# Recognition of a BED-type domain by a nanobody

A surface that mixes hydrophobic side chains, lysines and exposed backbone poses a double problem: a binder must cover the nonpolar groups without leaving the polar ones deprived of partners. This site on a BED-type domain-containing protein from Rotaria sp. Silwood1 offered such a mixture. All structures and binding outcomes here were predicted computationally, and none was measured.

Target sequence: MDDVHMAEDNSEEEHVHVAPSTTTLTPTSSRRVRIKKRIFRTKWLLINEYSSWLQEIKHDSTKARCKACLKTFSVDCDGISAVEKHLNSNTHKKYMDLF

Starting nanobody: QVQLQESGGGLVQAGGSLRLSCAASGSTFGIIGMGWYRQAPGKEREFVAGINLNGFIRYADSVKGRFTISRDNDTVYLQMNSLKPEDTAVYYCAAVELEDDDDDFIVRYWGQGTQVTVSS

Numbering runs sequentially along each chain, not by an antibody scheme, and residues belong to the binder unless assigned to the target. In the starting model, the CDR2 loop lay against target Lys67, Ala68 and Met96, CDR3 met the target helix around Tyr95, and framework Phe47 rested on target Phe99.

## 1. p.Met34Leu/p.Phe56Ser/p.Asp104Glu

Met34 grazed target Phe99, Phe56 nestled among target Ser52, Trp53, Lys67, Ala68 and Met96, and Asp104 formed a salt bridge with target Lys94. The mutant showed a loss in predicted affinity relative to the start, and no reliable pose emerged. Removing the well-surrounded ring was a plausible cause, though it was not tested alone.

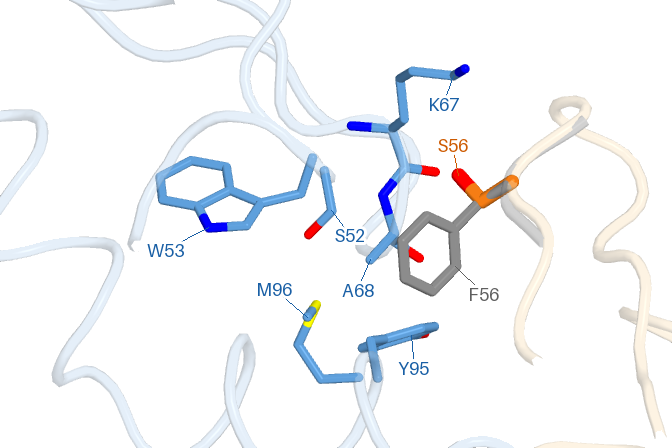
The p.Phe56Ser mutation overlaid on the earlier pose, with the old side chain gray, the new one orange and target residues, including Trp53 and Met96, blue. The close-ups each come from a single predicted structure, whose polar contacts are dashed; a bond that most other predictions lack is treated as absent in the text.

## 2. p.Asn52Thr/p.Leu98Arg/p.Ile106Phe

Asn52 hydrogen-bonded to the backbone of target Lys67 and Ala68, Leu98 brushed target Tyr95, and Ile106 had no stable partner. The computed verdict was detrimental, so the start remained the running best. The mutant could not be placed confidently, leaving the loss unexplained.

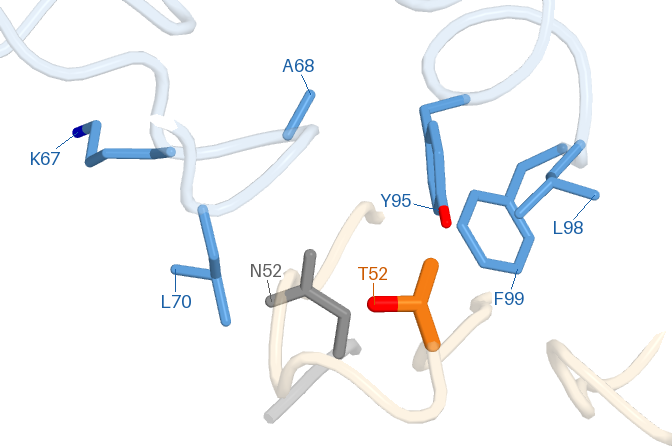
The p.Asn52Thr mutation near target Lys67 and Ala68.

## 3. p.Gly33Ile/p.Glu97Leu/p.Leu98Arg

Gly33 scarcely reached target Leu98 and Phe99, Glu97 made no lasting contact, and binder Leu98 brushed target Tyr95. The complex showed improved predicted binding, and all three mutations were kept.

Ile33 packed against target Leu98 and Phe99, while Arg98 hydrogen-bonded to target Tyr95 despite the nearby positive charge of target Lys71. Phe56 and Arg58 also settled onto target Phe99, although some contacts lapsed, including the salt bridge from Arg58 to target Asp97. Both the filled space and the new hydrogen bond may have helped.

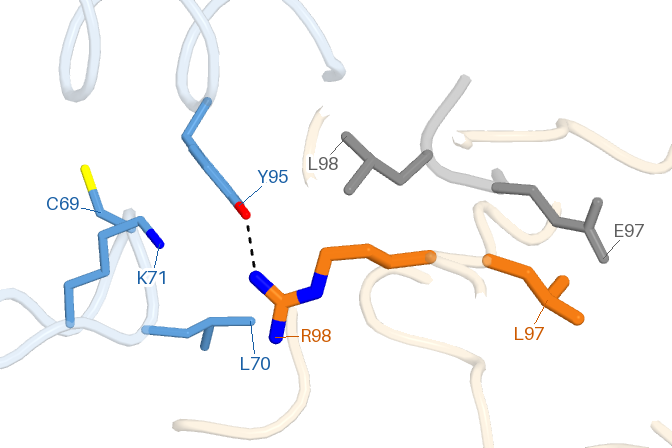
The p.Leu98Arg/p.Glu97Leu mutations with target Lys71 and Tyr95.

## 4. p.Leu53Trp/p.Asn54Phe/p.Asp103Glu

Leu53 lay against target Leu70, and Asn54 against target Lys67 and Leu70. Asp103 formed a salt bridge with target Lys71 and hydrogen bonds with target Lys94 and Tyr95. The mutant was predicted to be a poorer binder than the running best. Phe54 retained target Leu70, but Trp53 and Glu103 disengaged. Since glutamate preserves charge, the polar network may have depended on aspartate's shorter reach.

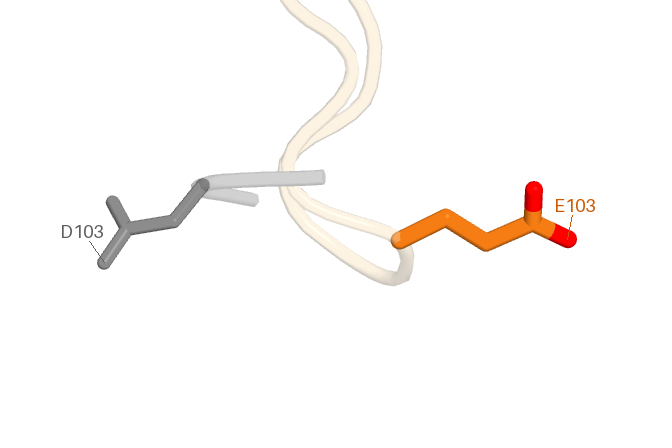
The p.Asp103Glu mutation, with the old binder overlaid on the new pose and no target residue close enough to draw.

## 5. p.Arg98Pro

Arg98 hydrogen-bonded to target Tyr95 beside target Lys71. After the mutation, predicted affinity fell and the pose became uncertain. Proline cannot donate that bond and restricts the backbone, and either cost could have outweighed relief from charge repulsion.

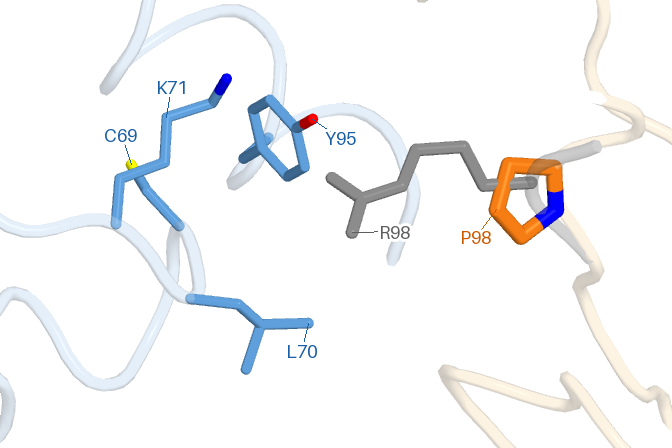
The p.Arg98Pro mutation beside target Lys71 and Tyr95.

## 6. p.Gly50His/p.Arg58Glu/p.Arg98Glu/p.Asp103Thr

Gly50 grazed target Phe99, Arg58 hydrogen-bonded to the backbone of target Met96, and Arg98 and Asp103 both engaged target Tyr95. The combination was computed to be severely detrimental. No dependable pose remained, perhaps because several polar anchors were altered at once.

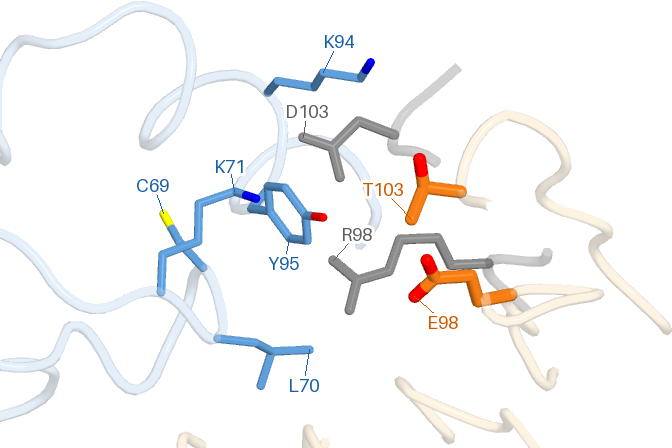
The p.Asp103Thr/p.Arg98Glu mutations on the earlier pose, with target Lys71, Lys94 and Tyr95.

## 7. p.Asn54Leu

Asn54 rested on target Lys67 and Leu70. Following the mutation, modelled binding improved, giving a new running best. Leu54 packed against target Leu70, whose hydrocarbon side chain probably suited another leucine better than a polar amide.

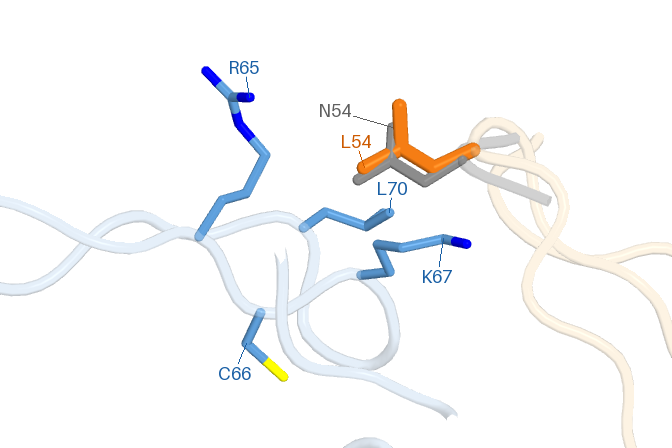
The p.Asn54Leu mutation near target Lys67 and Leu70.

## 8. p.Leu53Ile/p.Asp104Tyr/p.Phe105Gly

Leu53 contacted target Leu70, Asp104 now only skimmed target Lys94, and Phe105 had no steady partner. Predicted binding was essentially unchanged, and the running best stood. Ile53 preserved the contact and Leu54 gained one with target Lys67, while Tyr104 and Gly105 stayed unengaged, suggesting that these two positions were peripheral.

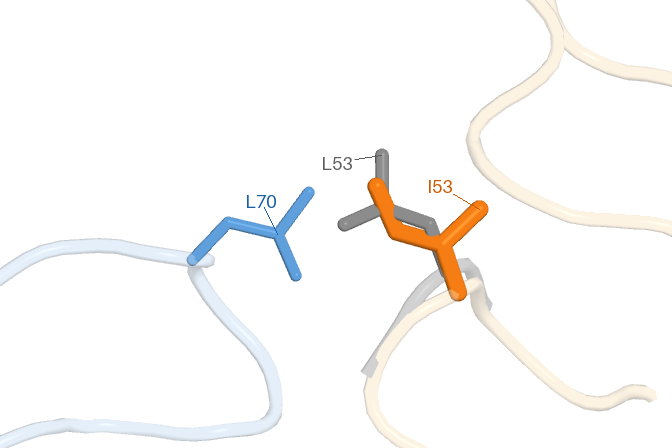
The p.Leu53Ile mutation beside target Leu70.

## 9. p.Gly50Ile

Gly50 lay just within reach of target Phe99. The mutant suffered a large loss in predicted affinity and had no credible pose. A branched side chain probably could not fit where the target's ring approached the binder's backbone.

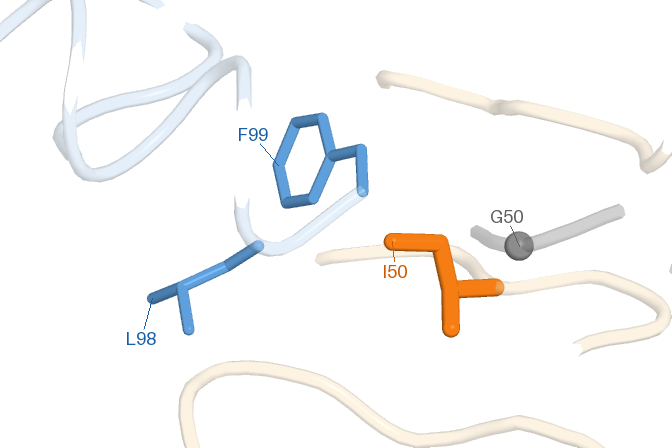
The p.Gly50Ile mutation near target Leu98 and Phe99.

## 10. p.Leu53Phe/p.Phe56Trp/p.Arg58Phe/p.Val96Asn

Leu53 touched target Leu70, Phe56 and Arg58 shared target Met96 and Phe99, and Val96 met target Leu98. The predicted effect was strongly detrimental, with no settled pose. Crowding by larger rings, loss of arginine's hydrogen bond or an amide in a nonpolar contact could each have contributed.

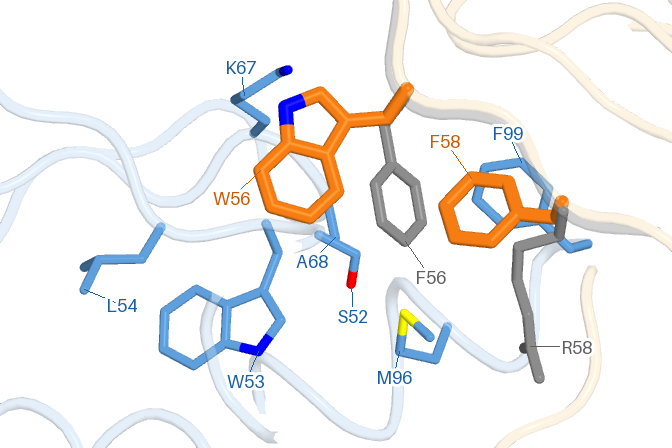
The p.Phe56Trp/p.Arg58Phe mutations on the earlier pose, with target Trp53, Met96 and Phe99.

## 11. p.Leu53Ser/p.Ile106Phe/p.Val107Pro

Leu53 lay on target Leu70 and Ile106 on target Leu98, while Val107 lacked a stable contact. The complex showed better predicted binding, and all three mutations were carried forward. Phe106 spanned target Tyr95 and Leu98, Ser53 only skimmed target Leu70, and Leu54 reached target Lys67. Broader coverage of the helix may have helped, as may stiffening of the loop by Pro107, which remained off the target.

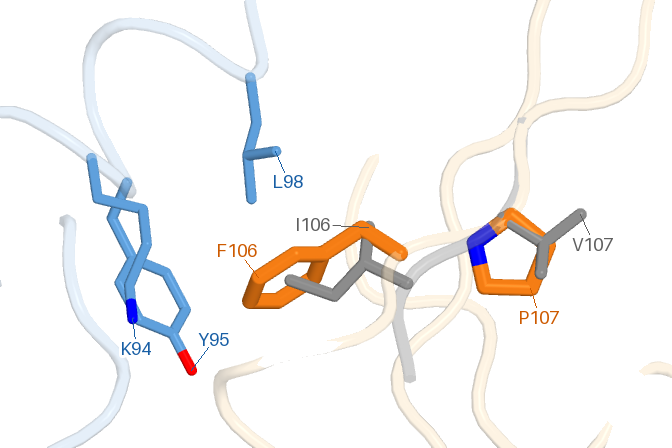
The p.Ile106Phe/p.Val107Pro mutations with target Lys94, Tyr95 and Leu98.

## 12. p.Ile33Phe/p.Arg98Val/p.Asp103Trp/p.Phe106Tyr

Ile33 and Phe106 both contacted target Leu98, and Arg98 and Asp103 hydrogen-bonded to target Tyr95. Against the running best, the mutant was predicted to be a far poorer binder. It could not be positioned reliably, plausibly because it added bulk while removing two polar partners of that tyrosine.

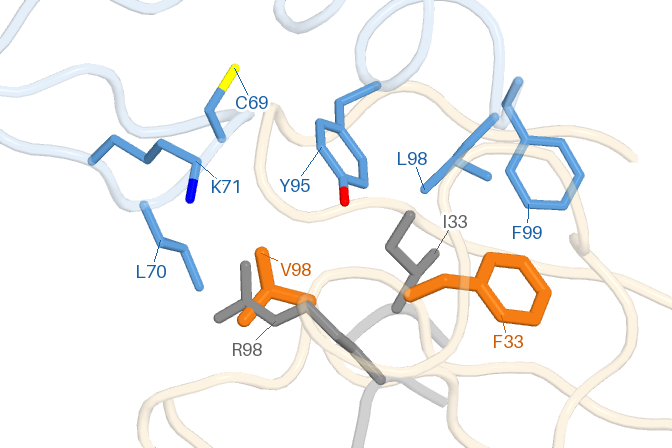
The p.Arg98Val/p.Ile33Phe mutations with target Tyr95, Leu98 and Phe99.

## 13. p.Ser53Ile/p.Arg58Lys/p.Phe105Arg

Ser53 grazed target Leu70, Arg58 held target Met96 and Phe99, and Phe105 was unengaged. Predicted affinity dropped sharply, and no clear pose emerged. Mutant 8 had tolerated Ile53, so suspicion fell on the lost guanidinium group at 58 or the added positive charge at 105.

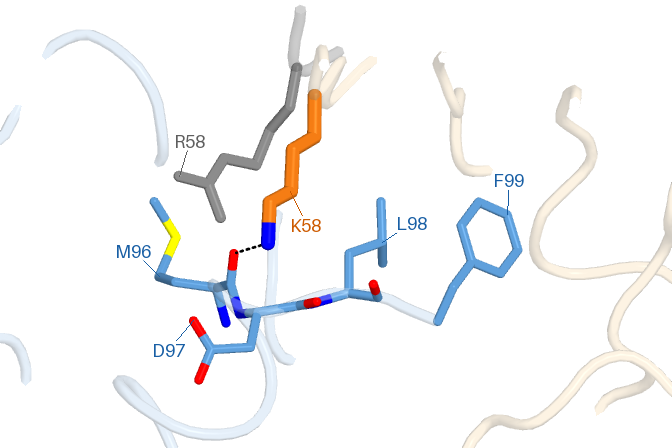
The p.Arg58Lys mutation near target Met96, Asp97 and Phe99.

## 14. p.Asn52Thr/p.Ser53Thr/p.Asp100Gly/p.Phe105His

Asn52 hydrogen-bonded to the backbone of target Lys67, Ser53 grazed target Leu70, and Asp100 and Phe105 had no lasting partners. The computed verdict was beneficial, and this mutant became the running best.

Thr52 kept the backbone bond and added packing against target Ala68 and Phe99, while Ile32 gained target Tyr95. The other mutations added no contacts. Threonine's hydroxyl and methyl groups seemed to suit this mixed surface, but it had also appeared in mutant 2, so any benefit may have depended on context.

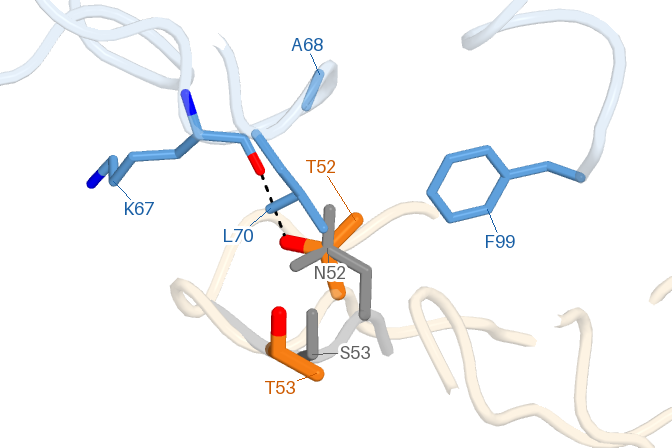
The p.Asn52Thr/p.Ser53Thr mutations with target Lys67, Ala68, Leu70 and Phe99.

## 15. p.Ile32Thr/p.Leu54Tyr/p.Arg98Asn

Ile32 touched target Leu70 and Tyr95, and Leu54 covered target Arg65, Lys67 and Leu70. Arg98 hydrogen-bonded to target Tyr95 and the backbone of target Cys69. Following the mutations, modelled binding was impaired. Thr32 and Tyr54 kept their partners and Thr53 met target Leu70, but Asn98 lost both bonds, making its shorter reach the likeliest cause.

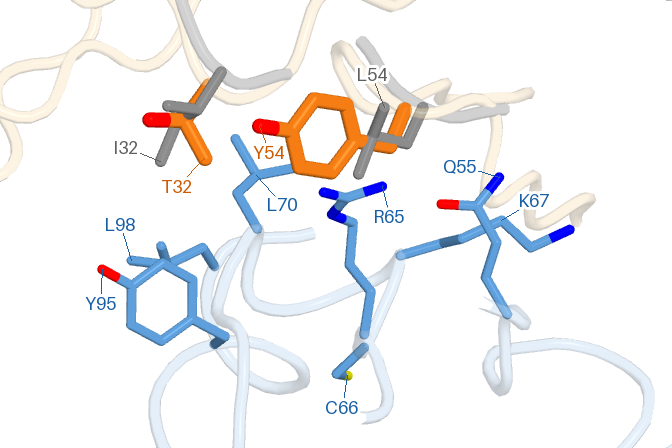
The p.Leu54Tyr/p.Ile32Thr mutations with target Arg65, Leu70 and Tyr95.

## 16. p.Thr52Asn/p.Arg58Lys/p.Phe106Pro

Thr52 and Arg58 bonded to the target backbone, and Phe106 covered target Lys94, Tyr95 and Leu98. The mutant was predicted to bind much more weakly. The pose shifted, both backbone bonds vanished, and Pro106 retained only target Leu98. Even the unmutated Asp103 lost its salt bridge and hydrogen bonds, suggesting that the anchors depended on one another.

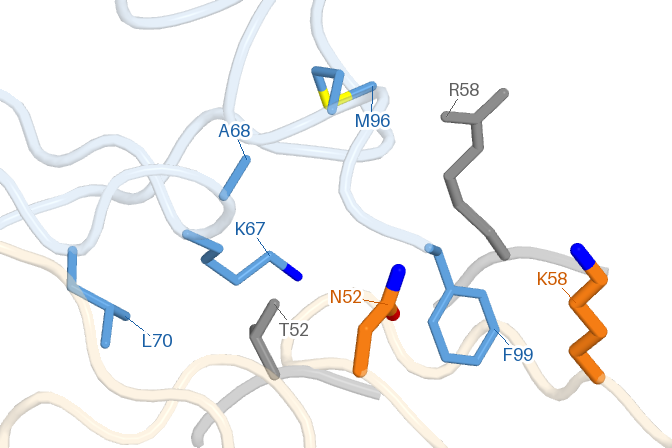
The p.Thr52Asn/p.Arg58Lys mutations with target Lys67, Met96 and Phe99.

## 17. p.Arg58Val

Arg58 hydrogen-bonded to the backbone of target Met96 and lay along target Met96 and Phe99. This mutation alone caused a large loss in predicted affinity and left the pose unresolved. Valine presumably lacked the length for that packing, and its side chain could donate no hydrogen bond.

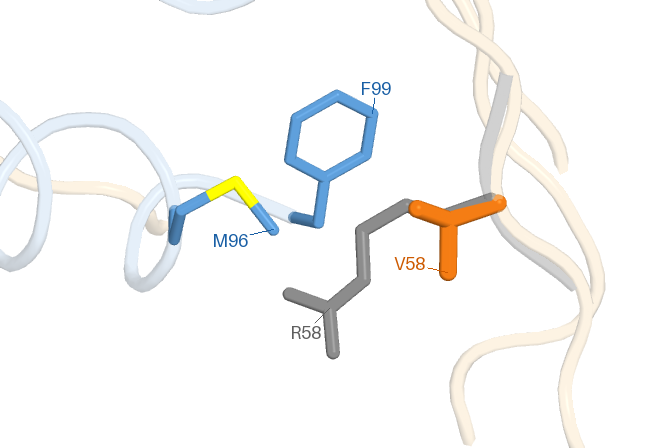
The p.Arg58Val mutation on the earlier pose, with target Met96 and Phe99.

## 18. p.Thr53Val

Thr53 made glancing contact with target Leu70. The mutation was computed to be inconsequential and was not kept. Val53 packed against that leucine, but the closer contact apparently added little.

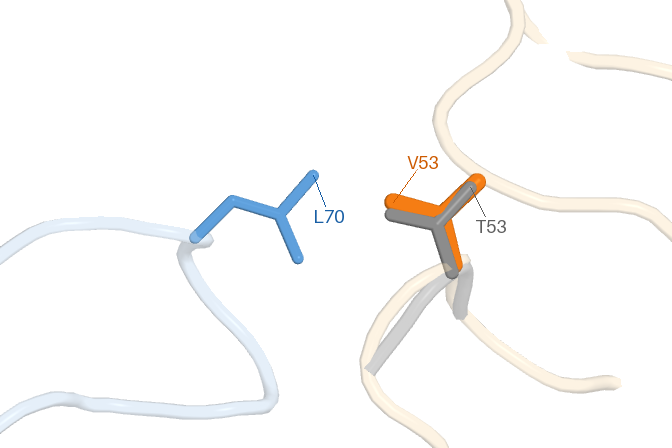
The p.Thr53Val mutation beside target Leu70.

## 19. p.Ile32Asp/p.Thr52Ala/p.Leu54Met

Ile32 and Leu54 shared target Leu70, and Thr52 bonded to the backbone of target Lys67. The complex showed greatly impaired predicted binding. Asp32 hydrogen-bonded to target Tyr95 but left target Leu70, Ala52 lost the backbone bond, and Met54 released target Arg65. Arg98 also lost its bond to target Tyr95, and Asp103 its bond to target Lys94. The new carboxylate may have disturbed this network, though its effect was not isolated.

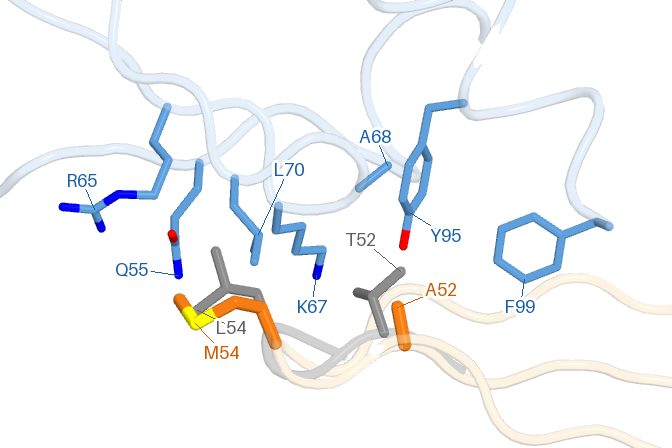
The p.Leu54Met/p.Thr52Ala mutations with target Arg65, Lys67, Leu70 and Phe99.

## The resulting design

Mutant 14 was the best overall and was predicted to bind far better than the start. It carried p.Gly33Ile/p.Asn52Thr/p.Leu53Thr/p.Asn54Leu/p.Glu97Leu/p.Leu98Arg/p.Asp100Gly/p.Phe105His/p.Ile106Phe/p.Val107Pro.

Final sequence: QVQLQESGGGLVQAGGSLRLSCAASGSTFGIIIMGWYRQAPGKEREFVAGITTLGFIRYADSVKGRFTISRDNDTVYLQMNSLKPEDTAVYYCAAVLREGDDDDHFPRYWGQGTQVTVSS

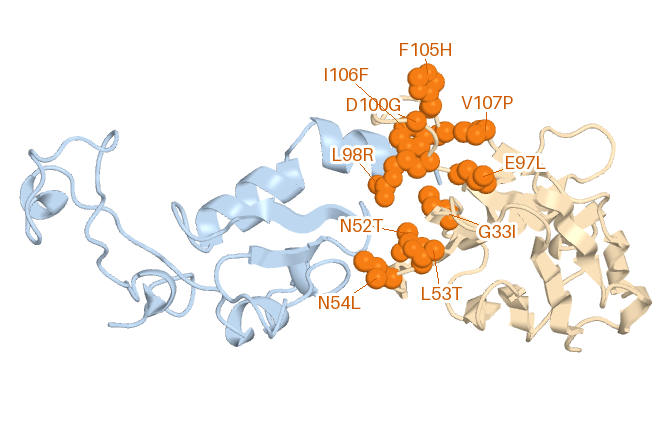
The final complex, with the target pale blue, the binder pale orange and side chains that differ from the start as orange spheres.

## What the target asked of a binder

The predictions favored nonpolar cover for target Leu70, Tyr95, Met96, Leu98 and Phe99, supplied by aliphatic Ile32, Ile33, Leu54 and Val96 and aromatic Phe47, Phe56 and Phe106. Of the retained mutations, only p.Asn54Leu was tested alone.

They also favored polar groups of the appropriate reach: Thr52 and Arg58 for the target backbone, Arg98 and Asp103 for target Tyr95, and that same aspartate for target Lys71. Positions 53, 104 and 105 tolerated several substitutions.

The clearest predicted penalties came from placing isoleucine at Gly50 or replacing either Arg58 or Arg98. Even the charge-preserving p.Arg58Lys and p.Asp103Glu appeared only in combinations predicted to bind worse, suggesting that geometry mattered as well as charge.